The binder covers a largely hydrophobic patch, edged with charged side chains, on a gigaxonin-like protein from the coral Montipora. The sequence shown may be one domain of that protein.

Target: MEKEVKMKPKDVGSGEVTFFLEGKEVTANREKLSAASDFFSVLLNSNTKESKEGTIRSEFMNESIMKDVLEFANSGNVQVTKENALDLIEAADYLLMPGLKTIAGKFVEKEMLSLANCIACYYFAKRYNCDSLESVVRKFIILNFKAVTKTQDFLGLESQQAEEWIRSARVFDQTTKAASQTQPRNISMRTSM

Starting design, a 63-residue minibinder: NLRKLARELAEEEISDPEDIEEAVNLMEKLAKKAGSKRSLENLIPMFKLFIYFFIQEKRSQRQ

Co-folded model of the target and the binder:
């Protein structure tokens, strides 16, 4: 069941922005919201005339997630759970909130990442531009590659995607083998000995 | 093309040509802040959400 998120029109140019969430008013500091979110920075700093109140539904943002977004903007804090973490990453991507995205991404890394879900997690992080999570999950996949190739998500990959992973894992194995076995190659052992 | 995408999305929800042009300009600025790595497809949900709030902001600014 979708519910509307509204901003109060008469707060433009003031120090506050008011949202209607679940029948309640939630106020955010304009400067804090703009500092946390380039999306709202662009939206709220436009040169515009006086305006009237209006209502339009959004299919991309529910009220519960918007409440969490505003809490983060106002306080720097948010409660991340297994139920909201992915939604928070998605919202942070749409609203350009790198701080929120990082916090939620770290929760996913620490509390949700597994062999069973790491492939899906990688592509989720890539889709929503969560670079630190993407990097961590990529390393997790490569380090655990034998086990990962047996997972349902890996077996479901398109051939080109699977081949790219196999190539990446092979490069890692070669690099790891070289580092553990060799002295610097440019010092010829024959010549210097 | 970025501006073409923004205009198509804005025209679905906004009728005033002046508001359409303003929304397109702001979405171009938004895309620059989002970074150069994003495909046009990746920007669609962000642009749709921006248009949603833009319309609310515009209605709040018009009396």
């Amino acid at each position: 069941m979708e519910k509307e998120v509204k901003m109060k029109p008469k707060d433009v140019g003031s120090g506050e922005v008011t949202f209607f969430l679940e029948g309640k008013e939630v106020t955010a500091n304009r400067e804090k919201l703009s500092a946390a979110s380039d999306f709202f920075s662009v939206l709220l700093n436009s040169n515009t005339k006086e305006s009237k109140e209006g209502t339009i539904r959004s299919e991309f943002m529910n009220e519960s997630i918007m409440k969490d977004v505003l809490e983060f903007a106002n306080s720097g804090n948010v409660q991340v759970t297994k139920e909201n973490a992915l939604d928070l990453i998605e919202a942070a991507d749409y609203l350009l909130m790198p701080g929120l995205k990082t916090i939620a991404g770290k929760f996913v890394e620490k509390e949700m990442l597994s062999l069973a879900n790491c492939i899906a997690c990688y592509y989720f992080a890539k889709r929503y531009n969560c670079d630190s999570l993407e990097s961590v999950v990529r390393k997790f996949i490569i380090l655990n590659f034998k086990a990962v190739t047996k997972t349902q998500d890996f077996l479901g990959l398109e051939s080109q995607q699977a081949e790219e992973w196999i190539r990446s894992a092979r490069v890692f194995d070669q690099t790891t083998k070289a580092a553990s076995q060799t002295q610097p190659r440019n010092i010829s052992m024959r010549t210097s000995m | 093309n970025l501006r073409k995408l923004a205009r198509e999305l804005a025209e679905e929800e906004i009728s005033d040509p002046e508001d359409i042009e303003e929304a397109v300009n702001l979405m171009e600025k938004l895309a620059k802040k989002a970074g150069s790595k994003r495909s046009l497809e990746n920007l669609i949900p962000m642009f749709k959400l921006f248009i949603y709030f833009f319309i609310q902001e515009k209605r709040s600014q018009r009396q």

The binder's second and third helices lie over target F39, V42, L43, Y94 and L96, and the loop between them approaches target D93. All structures and binding outcomes here are computed, and none is measured. Each trial mutates the template, meaning the best design so far, and is compared with it.

Trial 1 changes Q to L at position 61, late in helix 3. Taken alone, this variant is predicted to bind less tightly than the template. Glutamine hydrogen-bonds to target T48, while leucine can only rest against it, so this site probably suits a polar group.

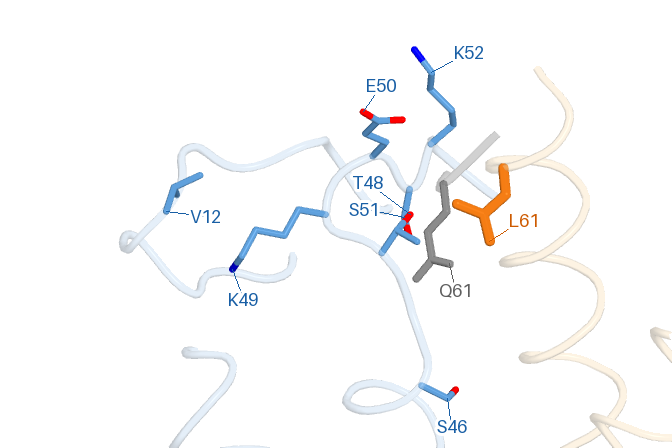
Q to L at position 61 near target T48 and S51, with the old side chain gray, the new one orange and target residues blue. Each close-up shows one of several predicted models, with close polar atoms joined by dashes; the discussion ignores those that don't recur across predictions.

Trial 2 combines P to T at position 45, L to R at 49, R to S at 59 and S to G at 60: predicted binding falls sharply. Binder L49 sits among target F39, M61, Y94 and L95. Arginine reaches target E90 for a salt bridge but keeps only Y94 of that group, the other three new residues make no lasting contact, and the binder shifts. A charge in a hydrophobic site is a plausible cause, though it is not isolated.

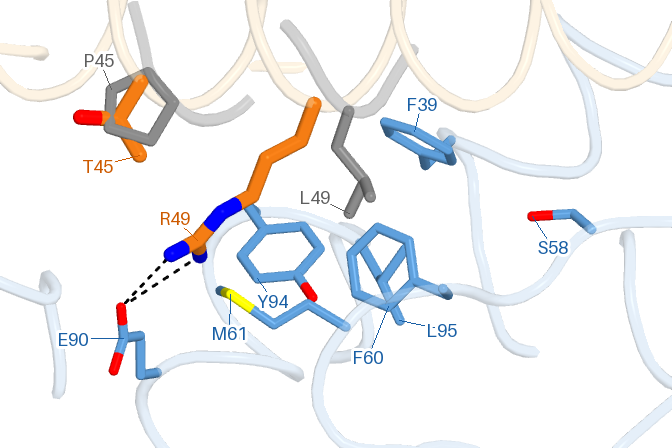
L to R at position 49 and P to T at 45, with target F39, E90 and Y94.

Trial 3 mutates R to K at position 38, in the loop, and modelled binding is greatly diminished. Lysine keeps the salt bridge to target D93 and adds a hydrogen bond to its backbone. Binder L49 loses target Y94 and L95, but new polar contacts form elsewhere, so the size of the loss is hard to explain.

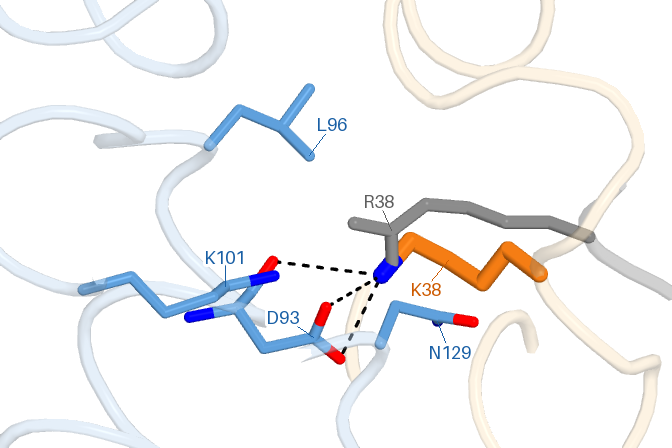
R to K at position 38, with target D93 and K101.

Trial 4 changes L to I at position 30 and A to S at 34, both in helix 2, and the predicted outcome is a large loss. Binder L30 spans target F39 and L96, whereas isoleucine touches V42 instead. Serine still meets target L96, but brings a hydroxyl to a nonpolar neighbor. Either mutation could spoil the fit.

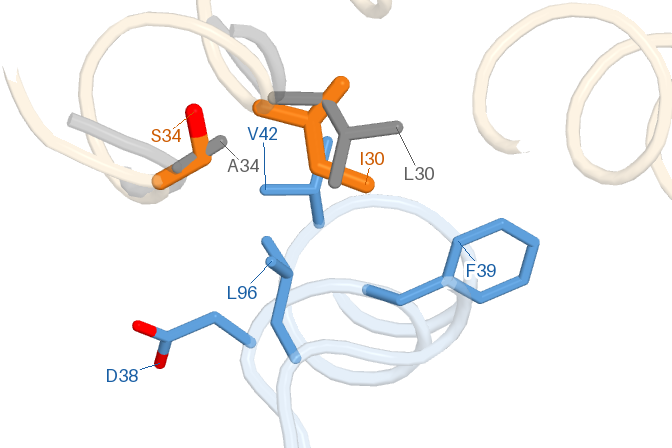
L to I at position 30 and A to S at 34, with target F39, V42 and L96.

Trial 5 pairs F to Y at position 50 with Q to M at 63, which weakens the computed interaction. Tyrosine, in helix 3, keeps phenylalanine's contacts with target F39, V42 and L43, while the terminal methionine only grazes the target. A hydroxyl among nonpolar residues may be costly, but this pair cannot settle that.

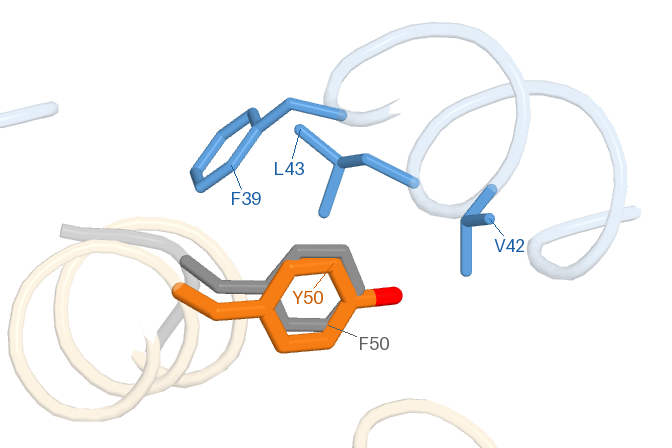
F to Y at position 50, with target F39, V42 and L43.

Trial 6 makes K to R at position 37, K to E at 48, Q to E at 56 and E to I at 57. This variant is expected to bind more tightly than the template. Binder R37 gains a salt bridge to target D131, and E48 keeps lysine's contact with target F60. Binder E56 trades hydrogen bonds to the backbone of target V5 and M7 for contact with I56. Binder I57 leaves target M7 for L43 and N47, plausibly extending the hydrophobic interface. No single mutation can take the credit, and all four enter the template.

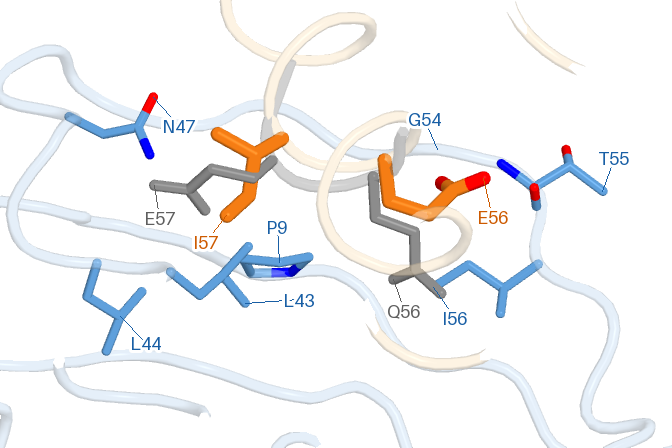
E to I at position 57 and Q to E at 56, with target L43, N47 and I56.

Trial 7 changes L to F at position 30 and R to E at 38: predicted binding drops. Phenylalanine adds target L96 to leucine's contacts with F39 and V42. Glutamate gives up the salt bridge to target D93, which binder R37 takes over, and binder N42 loses its hydrogen bonds to target R127 and N129. The disturbed polar rim may outweigh the extra packing.

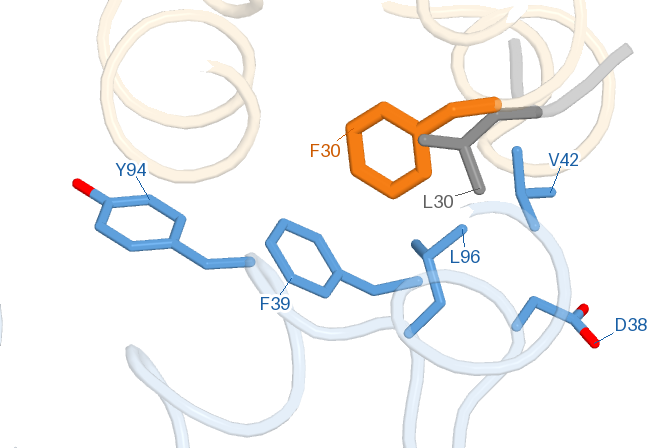
L to F at position 30, with target F39, V42 and L96.

Trial 8 mutates K to N at position 33, R to K at 38, N to Q at 42 and L to M at 49, and modelled binding is diminished. Methionine keeps leucine's partners and adds target M61, and K38 still pairs with target D93. However, the shorter N33 loses target V42, and the longer Q42 no longer hydrogen-bonds to target R127 and N129. Side-chain length may matter at both sites, though K38 has already fared badly alone.

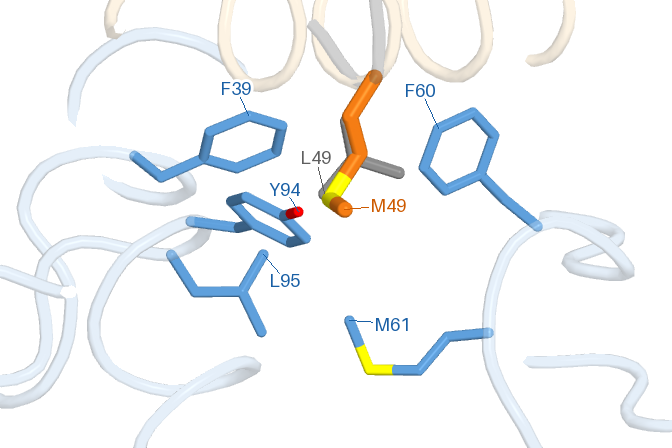
L to M at position 49, with target F39, M61 and Y94.

Trial 9 changes A to G at position 34 and E to L at 56, and the computed result is a loss. Without alanine's methyl group, position 34 hardly reaches target L96, and glycine may also loosen helix 2. Leucine meets target V5 instead of I56, and the binder shifts.

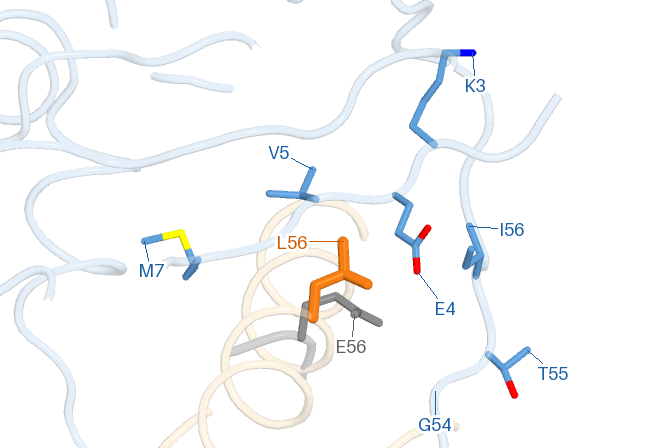
E to L at position 56, with target V5 and I56.

Trial 10, R to M at position 38, weakens the predicted interaction. Methionine lies against target D93 without a salt bridge, and binder N42 exchanges its hydrogen bond to target N129 for one to R127. A long nonpolar chain may be a poor neighbor for aspartate.

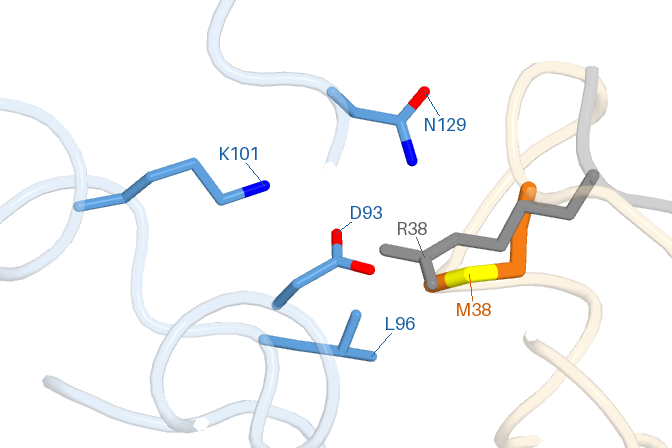
R to M at position 38, with target D93 and N129.

Trial 11 returns R to K at position 37 and changes P to V at 45. The variant is predicted to bind more tightly than the template. Lysine loses the salt bridge to target D131, while valine keeps proline's contact with target Y94 and restores a backbone NH, which may steady helix 3. Binder N42 now also meets Y94, and binder E41 pairs with target R127. Both mutations are carried forward, their separate effects unknown.

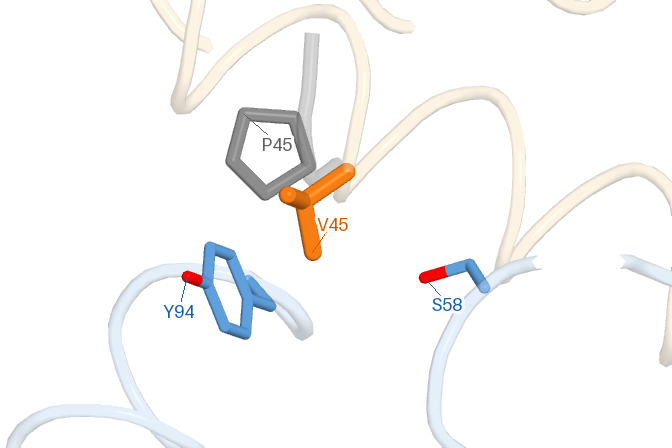
P to V at position 45, with target S58 and Y94.

Trial 12 changes E to R at positions 13 and 22, in helices 1 and 2: modelled binding falls steeply. Position 13 stays clear of the target, and position 22 only brushes the region of target N47 and T48, before and after. The contacts offer no explanation, though reversing two charges could unsettle the binder's own fold.

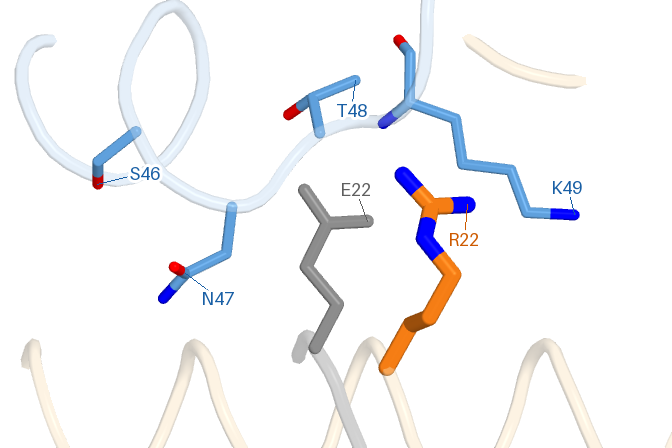
E to R at position 22, with target S46, N47 and T48.

Trial 13 mutates F to Y at position 50 alone, and predicted binding is much diminished. The ring still meets target F39, V42 and L43, and tyrosine adds a hydrogen bond to the backbone of V42. That bond apparently fails to repay the cost of fitting a hydroxyl into this hydrophobic site, which agrees with trial 5.

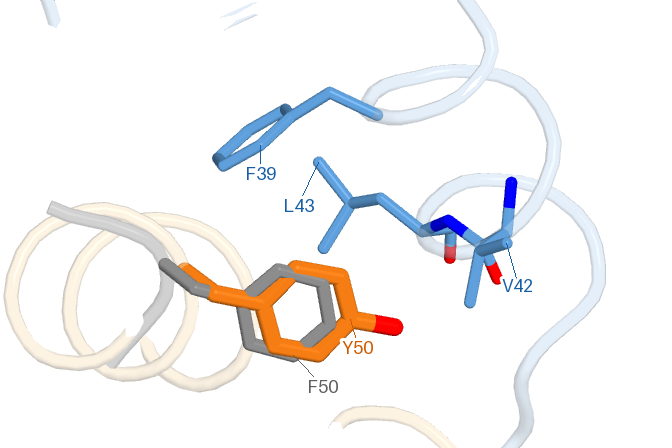
F to Y at position 50, with target F39, V42 and L43.

Trial 14 combines F to W at position 50, I to V at 51, F to L at 53 and K to R at 58, for a large computed loss. The bulkier tryptophan hydrogen-bonds to the backbone of target Y94 but loses V42 and L43. The smaller L53 keeps target F39 and loses M7, F40 and L43. Position 51 remains off the interface, R58 slips from target T48, and the binder shifts. Replacing both phenylalanines is the likeliest cause.

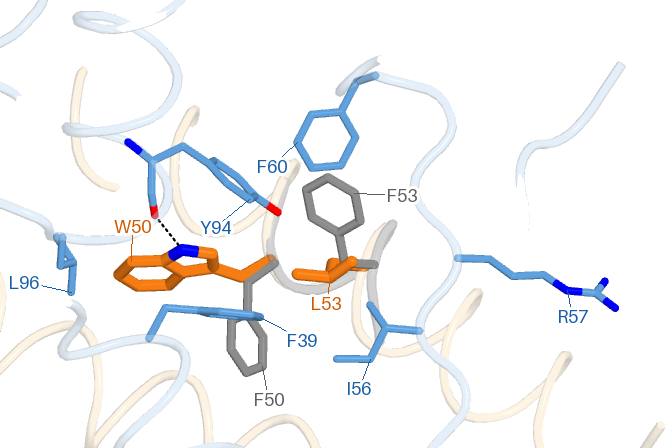
F to L at position 53 and F to W at 50, with the old binder laid onto the new pose and target F39, F60 and Y94 drawn.

Trial 15, Y to G at position 52 in helix 3, strengthens the modelled interaction. Tyrosine rests on target I56, whereas glycine scarcely reaches the target. The binder shifts, with its L49 gaining target Y94, its F53 gaining S58 and its K37 pairing with D131. Removing the ring probably lets the helix seat better, and G52 joins the template.

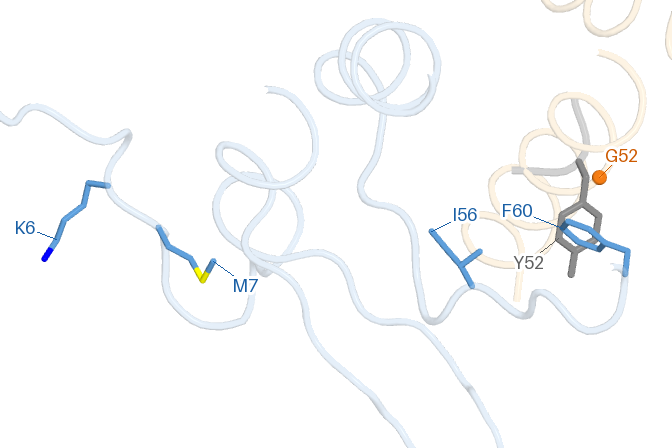
Y to G at position 52, with target I56 and F60.

Trial 16 changes R to A at position 38, and the variant is expected to bind about as tightly as the template, which stays unchanged. Alanine gives up the salt bridge and backbone hydrogen bond to target D93, but also removes a positive charge near target K101. These effects may cancel. The bridge looks dispensable in this template, so its absence is at most a partial explanation for trials 7 and 10.

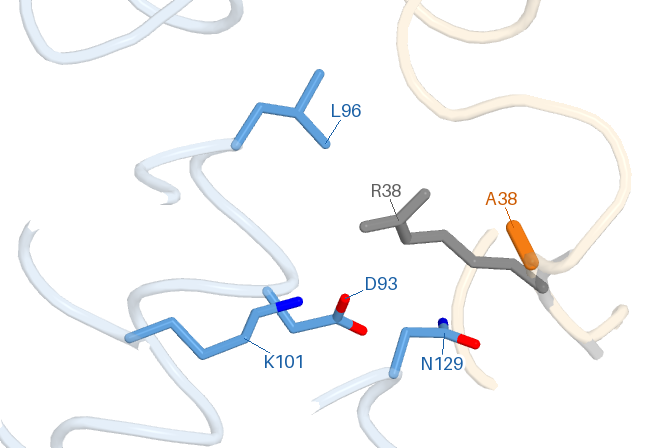
R to A at position 38, with target D93 and K101.

The best design comes from trial 15 and differs from the start by binder V45, E48, G52, E56 and I57. It is predicted to bind far better than the starting design, with a confidently modelled interface.

Final design: NLRKLARELAEEEISDPEDIEEAVNLMEKLAKKAGSKRSLENLIVMFELFIGFFIEIKRSQRQ

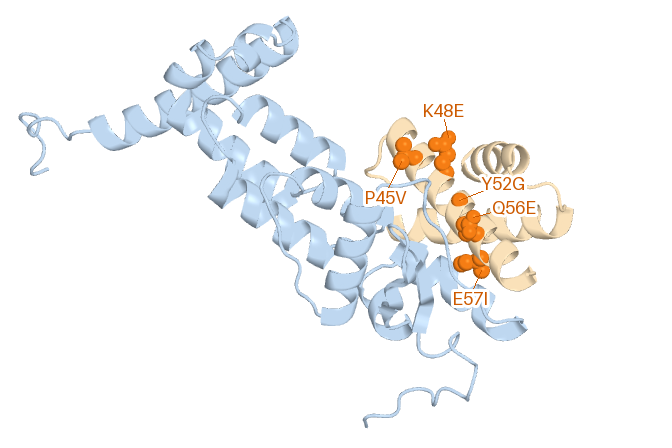
The final complex, with the target pale blue, the binder pale orange and side chains that differ from the start shown as orange spheres.

On this target, the predictions favor a hydrophobic face centered on helix 3. Binder F50 covers target F39, V42 and L43, and F53 nestles among target residues including F19, F40, I56, F60 and M66. Nonpolar V45, L49 and I57 flank them, with glycine favored over tyrosine at 52. Helix 2 contributes L30 against target F39 and a small A34 against target L96. At the rim, the favored design has binder N42 hydrogen-bonded to the backbone of target R127, K37 paired with target D131, and R38 with target D93, although alanine does about as well at 38.

Single mutations argue against tyrosine at binder position 50, leucine at 61, and lysine or methionine at 38, at least in the templates tried. Combined mutations suggest, less firmly, avoiding a charge at 49, a smaller side chain at 53, and arginine at both 13 and 22. Overall, the predictions favor a close nonpolar fit over added hydrogen bonds or salt bridges.